# Tuning a minibinder against a DUF1440 protein

The target is a DUF1440 domain-containing protein from Actinomycetota.

Target sequence: MTSLLRRAAAGVVAGVVGTLAMDAWTYRRQQDDGGPSFREWEFSSPSSFDDASAPGEMAQRVTDLVGVELPDRSAALATNVMHWLTGVSYGLSHAMFQHDRGVVAGGLATGLGAFAGSYTTLGAMGIYQPIWEYDRETLQQDLVTHLAFGLATGVAYRLVAGGDDAGDTDG

Starting binder: ERPLHLSPTQAFLIRKAERRIPGAGRILREARRKESYAEARADLDRRAAAAGLSPEQIEALRGVAYNYYHPPPSI

Predicted structure:
Amino acid sequence: MTSLLRRAAAGVVAGVVGTLAMDAWTYRRQQDDGGPSFREWEFSSPSSFDDASAPGEMAQRVTDLVGVELPDRSAALATNVMHWLTGVSYGLSHAMFQHDRGVVAGGLATGLGAFAGSYTTLGAMGIYQPIWEYDRETLQQDLVTHLAFGLATGVAYRLVAGGDDAGDTDG
Amino acid sequence: ERPLHLSPTQAFLIRKAERRIPGAGRILREARRKESYAEARADLDRRAAAAGLSPEQIEALRGVAYNYYHPPPSI
Repeated sequence: MTSLLRRAAAGVVAGVVGTLAMDAWTYRRQQDDGGPSFREWEFSSPSSFDDASAPGEMAQRVTDLVGVELPDRSAALATNVMHWLTGVSYGLSHAMFQHDRGVVAGGLATGLGAFAGSYTTLGAMGIYQPIWEYDRETLQQDLVTHLAFGLATGVAYRLVAGGDDAGDTDG
Repeated sequence: ERPLHLSPTQAFLIRKAERRIPGAGRILREARRKESYAEARADLDRRAAAAGLSPEQIEALRGVAYNYYHPPPSI
């Protein structure tokens, strides 16, 4: 019980760190003179759901299922909350399935899982097209971004969960 | 110009705009080929005006084009 709680907490922290690393990677590579500051980009975009990226569309679809219509001015908040919850979910998945693997192997597995999970979940929601409809360069950049997430998650998980765990403790 | 690399979410937003504004997909795909938002906006404004879009429609497409160069955080 206590070991499971510690493992879950490490997963949450790892997901947060991975998400931040992914966002820093994305922001640094896409910045130009005309763009927003990192703070504005991370927390204040988009200004309406018409411009919302996938997490904002997910938020709307999920809240519609429970009878809640999000006001348009909440687009940035809703997008951000869903974005961070998604990252935490993959950090928890890392704690669950990659606890016993080395940092690199586990991190890459988590990154690949996040990449595949995006096309599966968002495809099922009608937000993403089938993966074969995207050009190669789009998929390569998306994959690299998710691998950066996974590797940062793996590093953070190792550091928080207490180092090199040989992996028989939980069964 | 290199082909523009869109995230899957950006491709979804273009499809949404096309459903509301016929021809929007072509306008947005041509604008995204530019090297900066300033150039993309100028191209978009010209094509959208030639296509007879209202000022409100043009402003909506500008928002989608802006996100090519400054995409919000995604999954």

All structures and outcomes here are computed predictions; none was measured in an experiment.

## The first helix and the C-terminal tail

The first mutant combines K16Y and H70N. In the starting binder, our initial baseline, K16 on the first helix forms a salt bridge with target E57, while H70 in the tail hydrogen-bonds to target D32 and rests against G35 and P36. Predicted affinity is far lower. The model cannot place this mutant reliably, so the cause is uncertain, though tyrosine cannot replace lysine's charge.

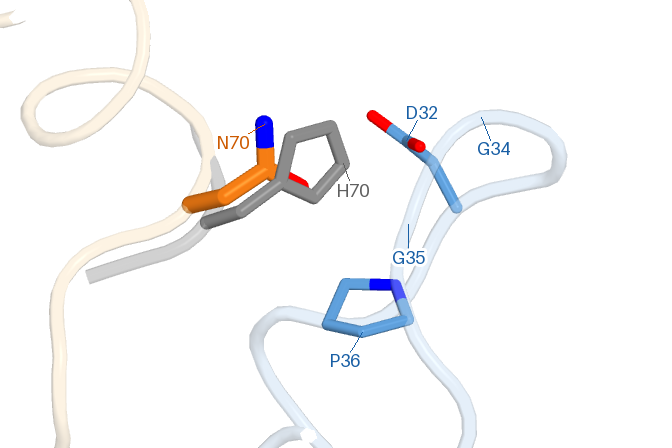
H70N laid onto the baseline pose near target D32, G35 and P36, with the old side chain gray, the new one orange and target residues blue. These views use one predicted model apiece and draw its polar contacts as dashes; some don't hold up in repeat predictions, and the text doesn't count them.

Next come A11R and S74I. Binder A11 only grazes target Q129 and Y134, and the backbone of S74 hydrogen-bonds to target H83. The pair is expected to hurt badly, and no dependable binding arrangement emerges. Isoleucine may crowd the tail, but the arginine could also be responsible.

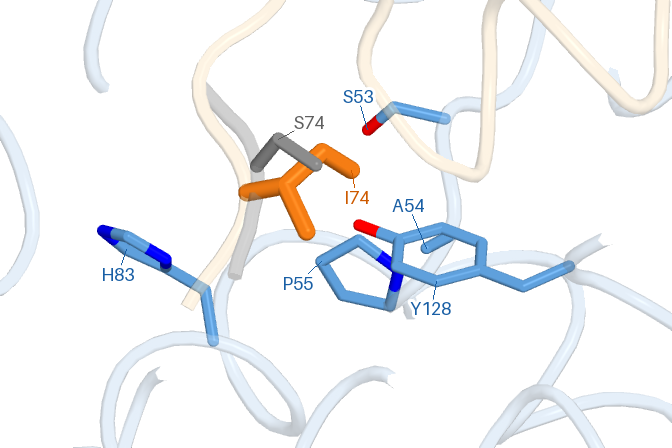
S74I laid onto the baseline pose among target S53, P55, H83 and Y128.

K16R and P73E alter the lysine paired with target E57 and a tail proline that sits against target W41, E42 and H83, its backbone bonded to S53. By the model, this mutant is far less likely to bind, and its position is unresolved. Since K16R preserves the charge, suspicion falls on placing a glutamate beside the target's acidic E42.

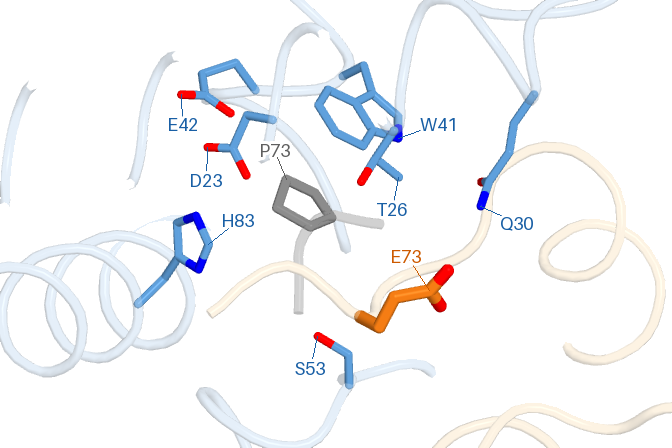
P73E laid onto the baseline pose beside target D23, W41, E42 and H83.

## Around target Y128 and E42

L6T and T9Q sit near the start of the first helix. Binder L6 makes a backbone hydrogen bond to target T138, and T9 brushes target S53 and Y128. Predicted affinity is essentially unchanged, so neither is kept. T6 retains the backbone bond, which needs no particular side chain, and Q9 bonds to the backbone of target A54, with no evident net benefit.

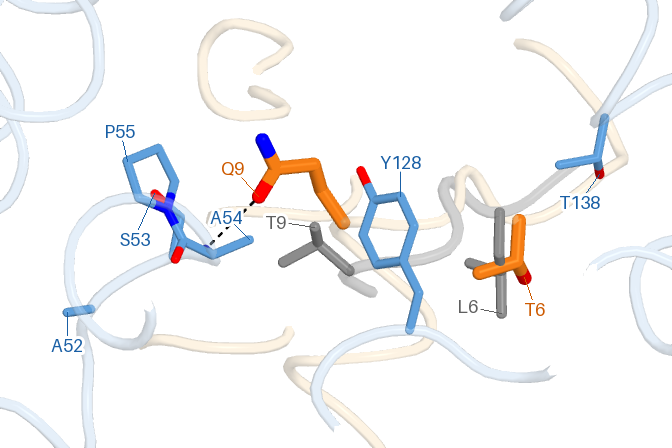
T9Q and L6T with target S53, A54, Y128 and T138.

P8E replaces a binder proline nestled among target Y119, Y128, Y134 and T138. This single substitution is predicted to diminish binding sharply, leaving no trustworthy pose. A compact, nonpolar ring probably suits this cluster of tyrosines, whereas a carboxylate would be costly to bury and could be repelled by target D142.

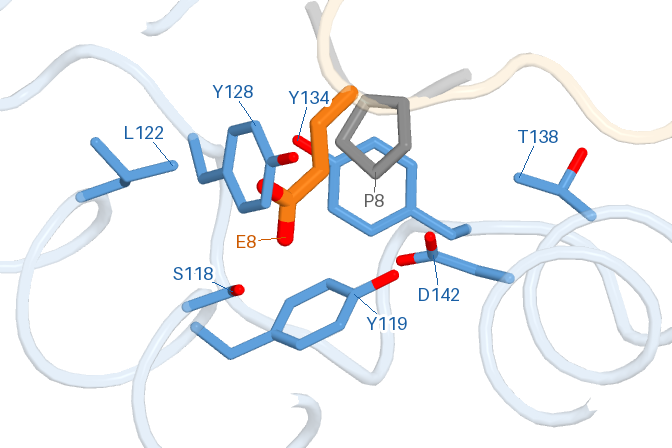
P8E laid onto the baseline pose among target Y119, Y128, Y134, T138 and D142.

P73R returns to the tail proline beside target W41, E42 and H83. It is predicted to boost binding, and becomes the baseline. Arginine keeps those neighbors and the backbone bond to target S53. It adds a salt bridge with target E42, contact with D23, and hydrogen bonds to N80 and the backbones of E42 and S45. A long, positive hydrogen-bond donor appears to complement this acidic pocket, which also fits the earlier glutamate result.

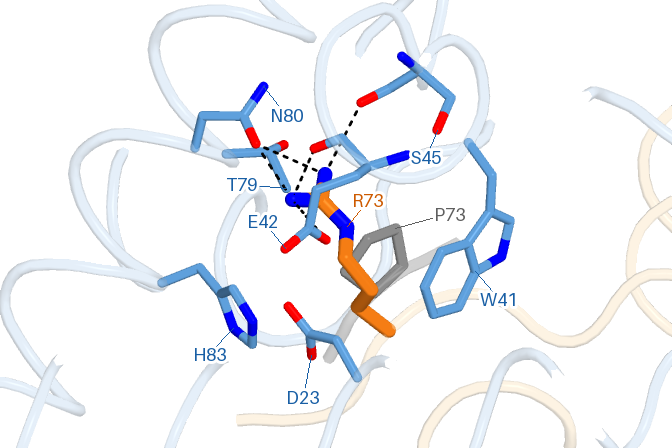
P73R with target D23, W41, E42, S45, N80 and H83.

With R73 in place, the next mutant adds T9E and A11Y. Binder T9 now touches target S53 and bonds to the backbone of A54, while A11 scarcely reaches target Y134. Predicted affinity is higher, and both join the baseline. E9 keeps threonine's contacts, settles against target A54 and Y128, and hydrogen-bonds to Y128. Y11 lies against target Y134. Both larger side chains seem to bridge gaps to the target's tyrosines, though their contributions cannot be separated.

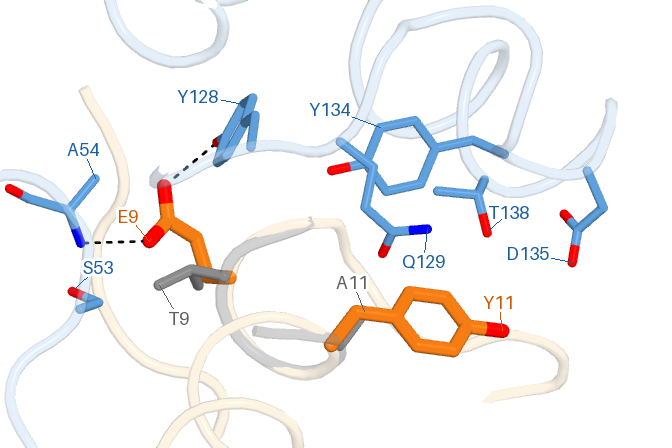
T9E and A11Y with target S53, A54, Y128 and Y134.

## Along the tail and the acidic patch at target D50

H70R and P72G both change the tail. In this baseline, H70 hydrogen-bonds to target Q30 and leans on G35 and P36, while P72 touches target S53. The combination is expected to hurt and is dropped. R70 turns toward the backbones of target W41 and S44, leaving histidine's patch, and G72 makes only glancing contact. New polar contacts elsewhere do not compensate, perhaps because packing is lost and glycine loosens the tail.

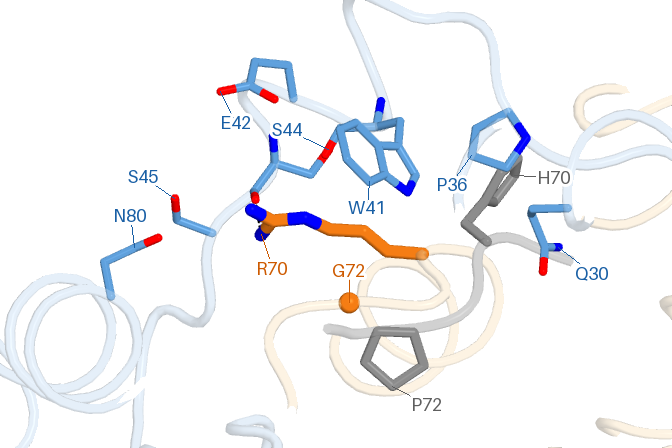
H70R and P72G with target Q30, P36, W41 and S44.

R20H and G63K come next. Binder R20, on the first helix, forms a salt bridge with target D50, and G63, on the fourth, lightly touches target D51. The mutant is less likely to bind, by the model. K63 reaches target D51 without forming a salt bridge, while H20 has no lasting contact. Giving up a charge pair may be the cost, although the tail also loses hydrogen bonds to target Q30 and Q31.

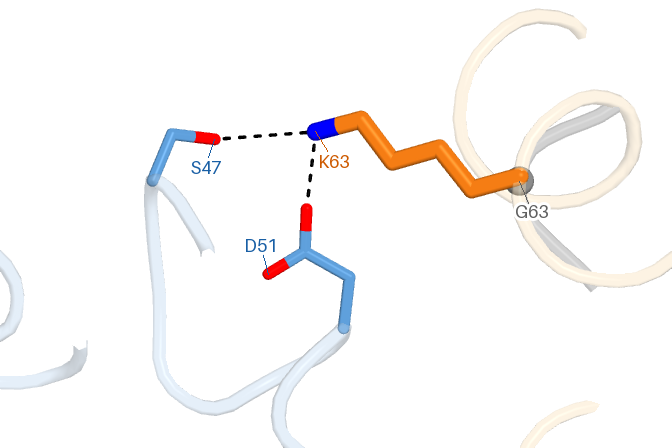
G63K beside target S47 and D51.

E1K and S74T lie at opposite ends of the binder. E1 has no stable partner on the target, and S74 holds target H83 through its backbone. Predicted affinity falls steeply. T74 keeps that bond and touches target M22, but the binder shifts and loses tail contacts with target Q30 and Q31. Threonine, like the earlier isoleucine, branches close to the backbone and may fit poorly here. Neither was tested alone, however.

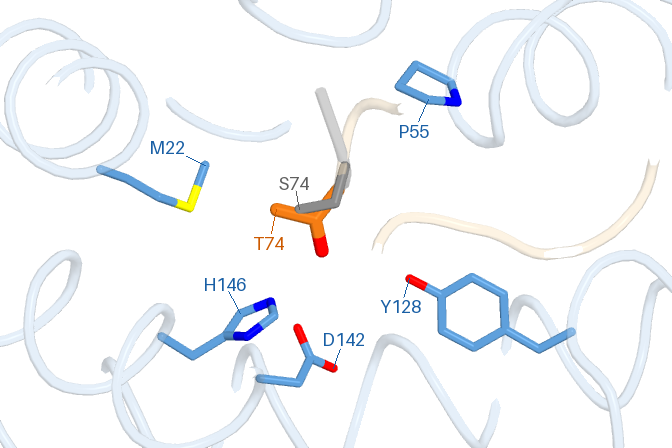
S74T with target M22, P55, Y128 and H146.

P8I and R73I put isoleucine into both the target's tyrosine cluster and its acidic pocket around E42. Together they are predicted to diminish binding. I8 touches the same residues as proline did. I73 lies against target W41, T79 and H83 and keeps the backbone bond to S53, but forfeits arginine's salt bridge and side-chain hydrogen bonds. That loss is the likelier explanation.

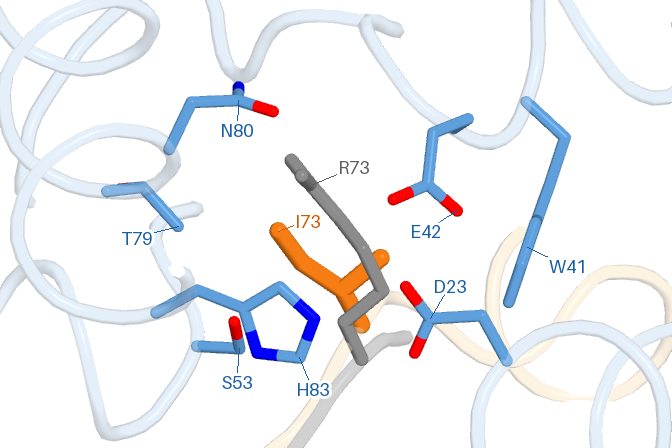
R73I with target W41, E42, T79, N80 and H83.

## The target's P36 loop and the binder's first helix

R20Q and Y66W replace the arginine paired with target D50 and a fourth-helix tyrosine resting on target P36. The model rates this mutant far less likely to bind and finds no convincing placement for it. Glutamine lacks the charge for a salt bridge, and tryptophan may be too bulky against the loop; either could contribute.

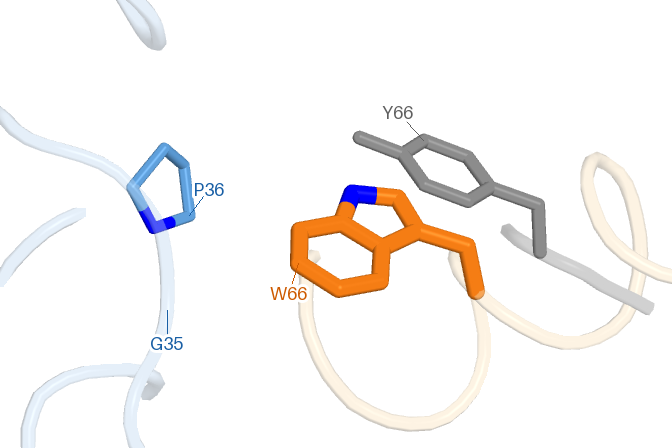
Y66W beside target G35 and P36.

H70Y and P71E change adjacent tail residues. H70 contacts target Q30, G35 and P36, while P71 touches target R29 and Q30 and bonds through its backbone to W41. The pair is expected to help, and both enter the baseline. Y70 covers histidine's patch and also hydrogen-bonds to target D32. E71 forms a salt bridge with target R29, touches T26, and makes backbone bonds to Q30 and W41. Keeping a flat ring on the loop while matching a nearby positive charge plausibly explains the gain, though neither substitution is isolated.

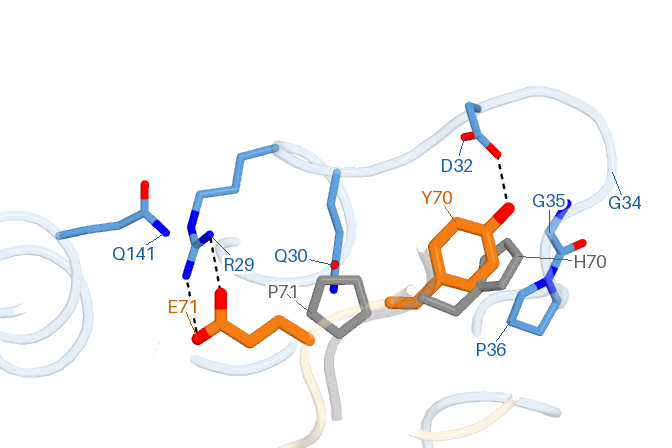
H70Y and P71E with target R29, Q30, D32, G35 and P36.

L13H and R20K face the target's acidic patch, where binder L13 rests against D51 and binder R20 both lies along D50 and pairs with its charge. Predicted affinity is much lower. K20 keeps the salt bridge but loses the close packing, and H13 only skims target D50 through S53. Charge alone therefore seems insufficient, and a snug fit at one or both positions probably matters.

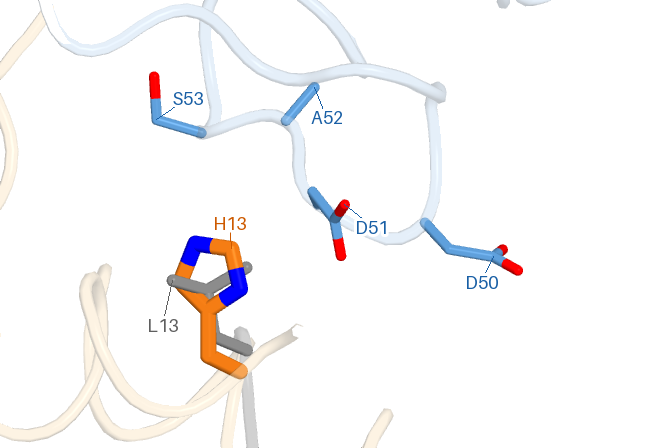
L13H with target D50, D51, A52 and S53.

H5F and E9K replace a loop histidine touching target E137 and the glutamate bonded to target A54 and Y128. They are predicted to diminish binding greatly. F5 makes no persistent contact, while K9 forms a salt bridge with target D142 in a shifted pose. Binder L6 loses its bond to target T138, P8 its contact with target Y128, and R15 its bond to target I127. The reversed charge may pull the helix toward a new partner at the expense of its existing fit.

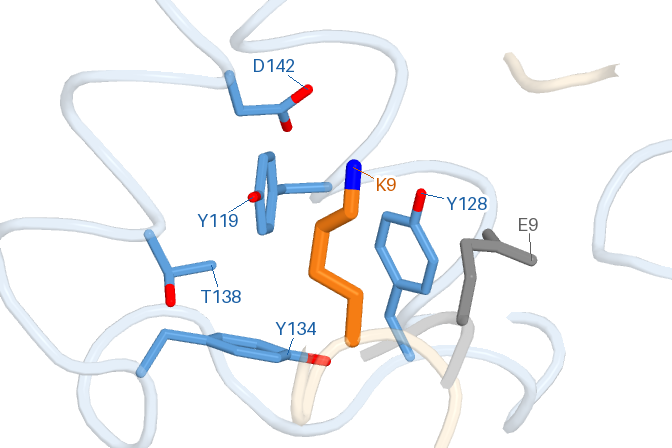
E9K, with the baseline binder laid onto the new pose, near target Y128, Y134, T138 and D142.

## The interface as a whole

The best design carries T9E, A11Y, H70Y, P71E and P73R. By the model, it is far more likely to bind than the starting binder, and its interface is predicted with confidence.

Final binder: ERPLHLSPEQYFLIRKAERRIPGAGRILREARRKESYAEARADLDRRAAAAGLSPEQIEALRGVAYNYYYEPRSI

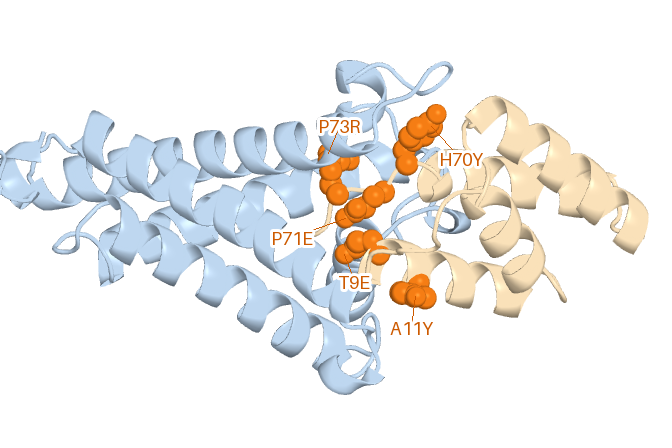
The final complex, with the target pale blue, the binder pale orange and side chains that differ from the start as orange spheres.

The predictions favor a binder that holds this target mainly with its first helix and its tail. On the helix, they favor proline at position 8 among the target's tyrosines, with glutamate at 9 and tyrosine at 11 reaching target Y128 and Y134. Further along, the preferred design retains nonpolar F12 and L13 for packing, and positive K16 and R20 opposite target E57 and D50.

In the tail, the clearest preference is arginine at 73, which supplies charge and hydrogen bonds to the pocket around target E42. An aromatic hydrogen-bond donor at 70 and an acid at 71 are favored as a pair. P72 and the small S74 stay, as does I75, which was never varied but sits against target M58 and L122.

The predictions argue directly against an acid at binder position 8. More tentatively, because these changes came in pairs, they disfavor acidic or purely nonpolar replacements for R73, branching at 74, glycine at 72, lysine at 9, and replacing L13, K16 or R20. Across the interface, they favor side chains that add complementary contacts while preserving the existing fit.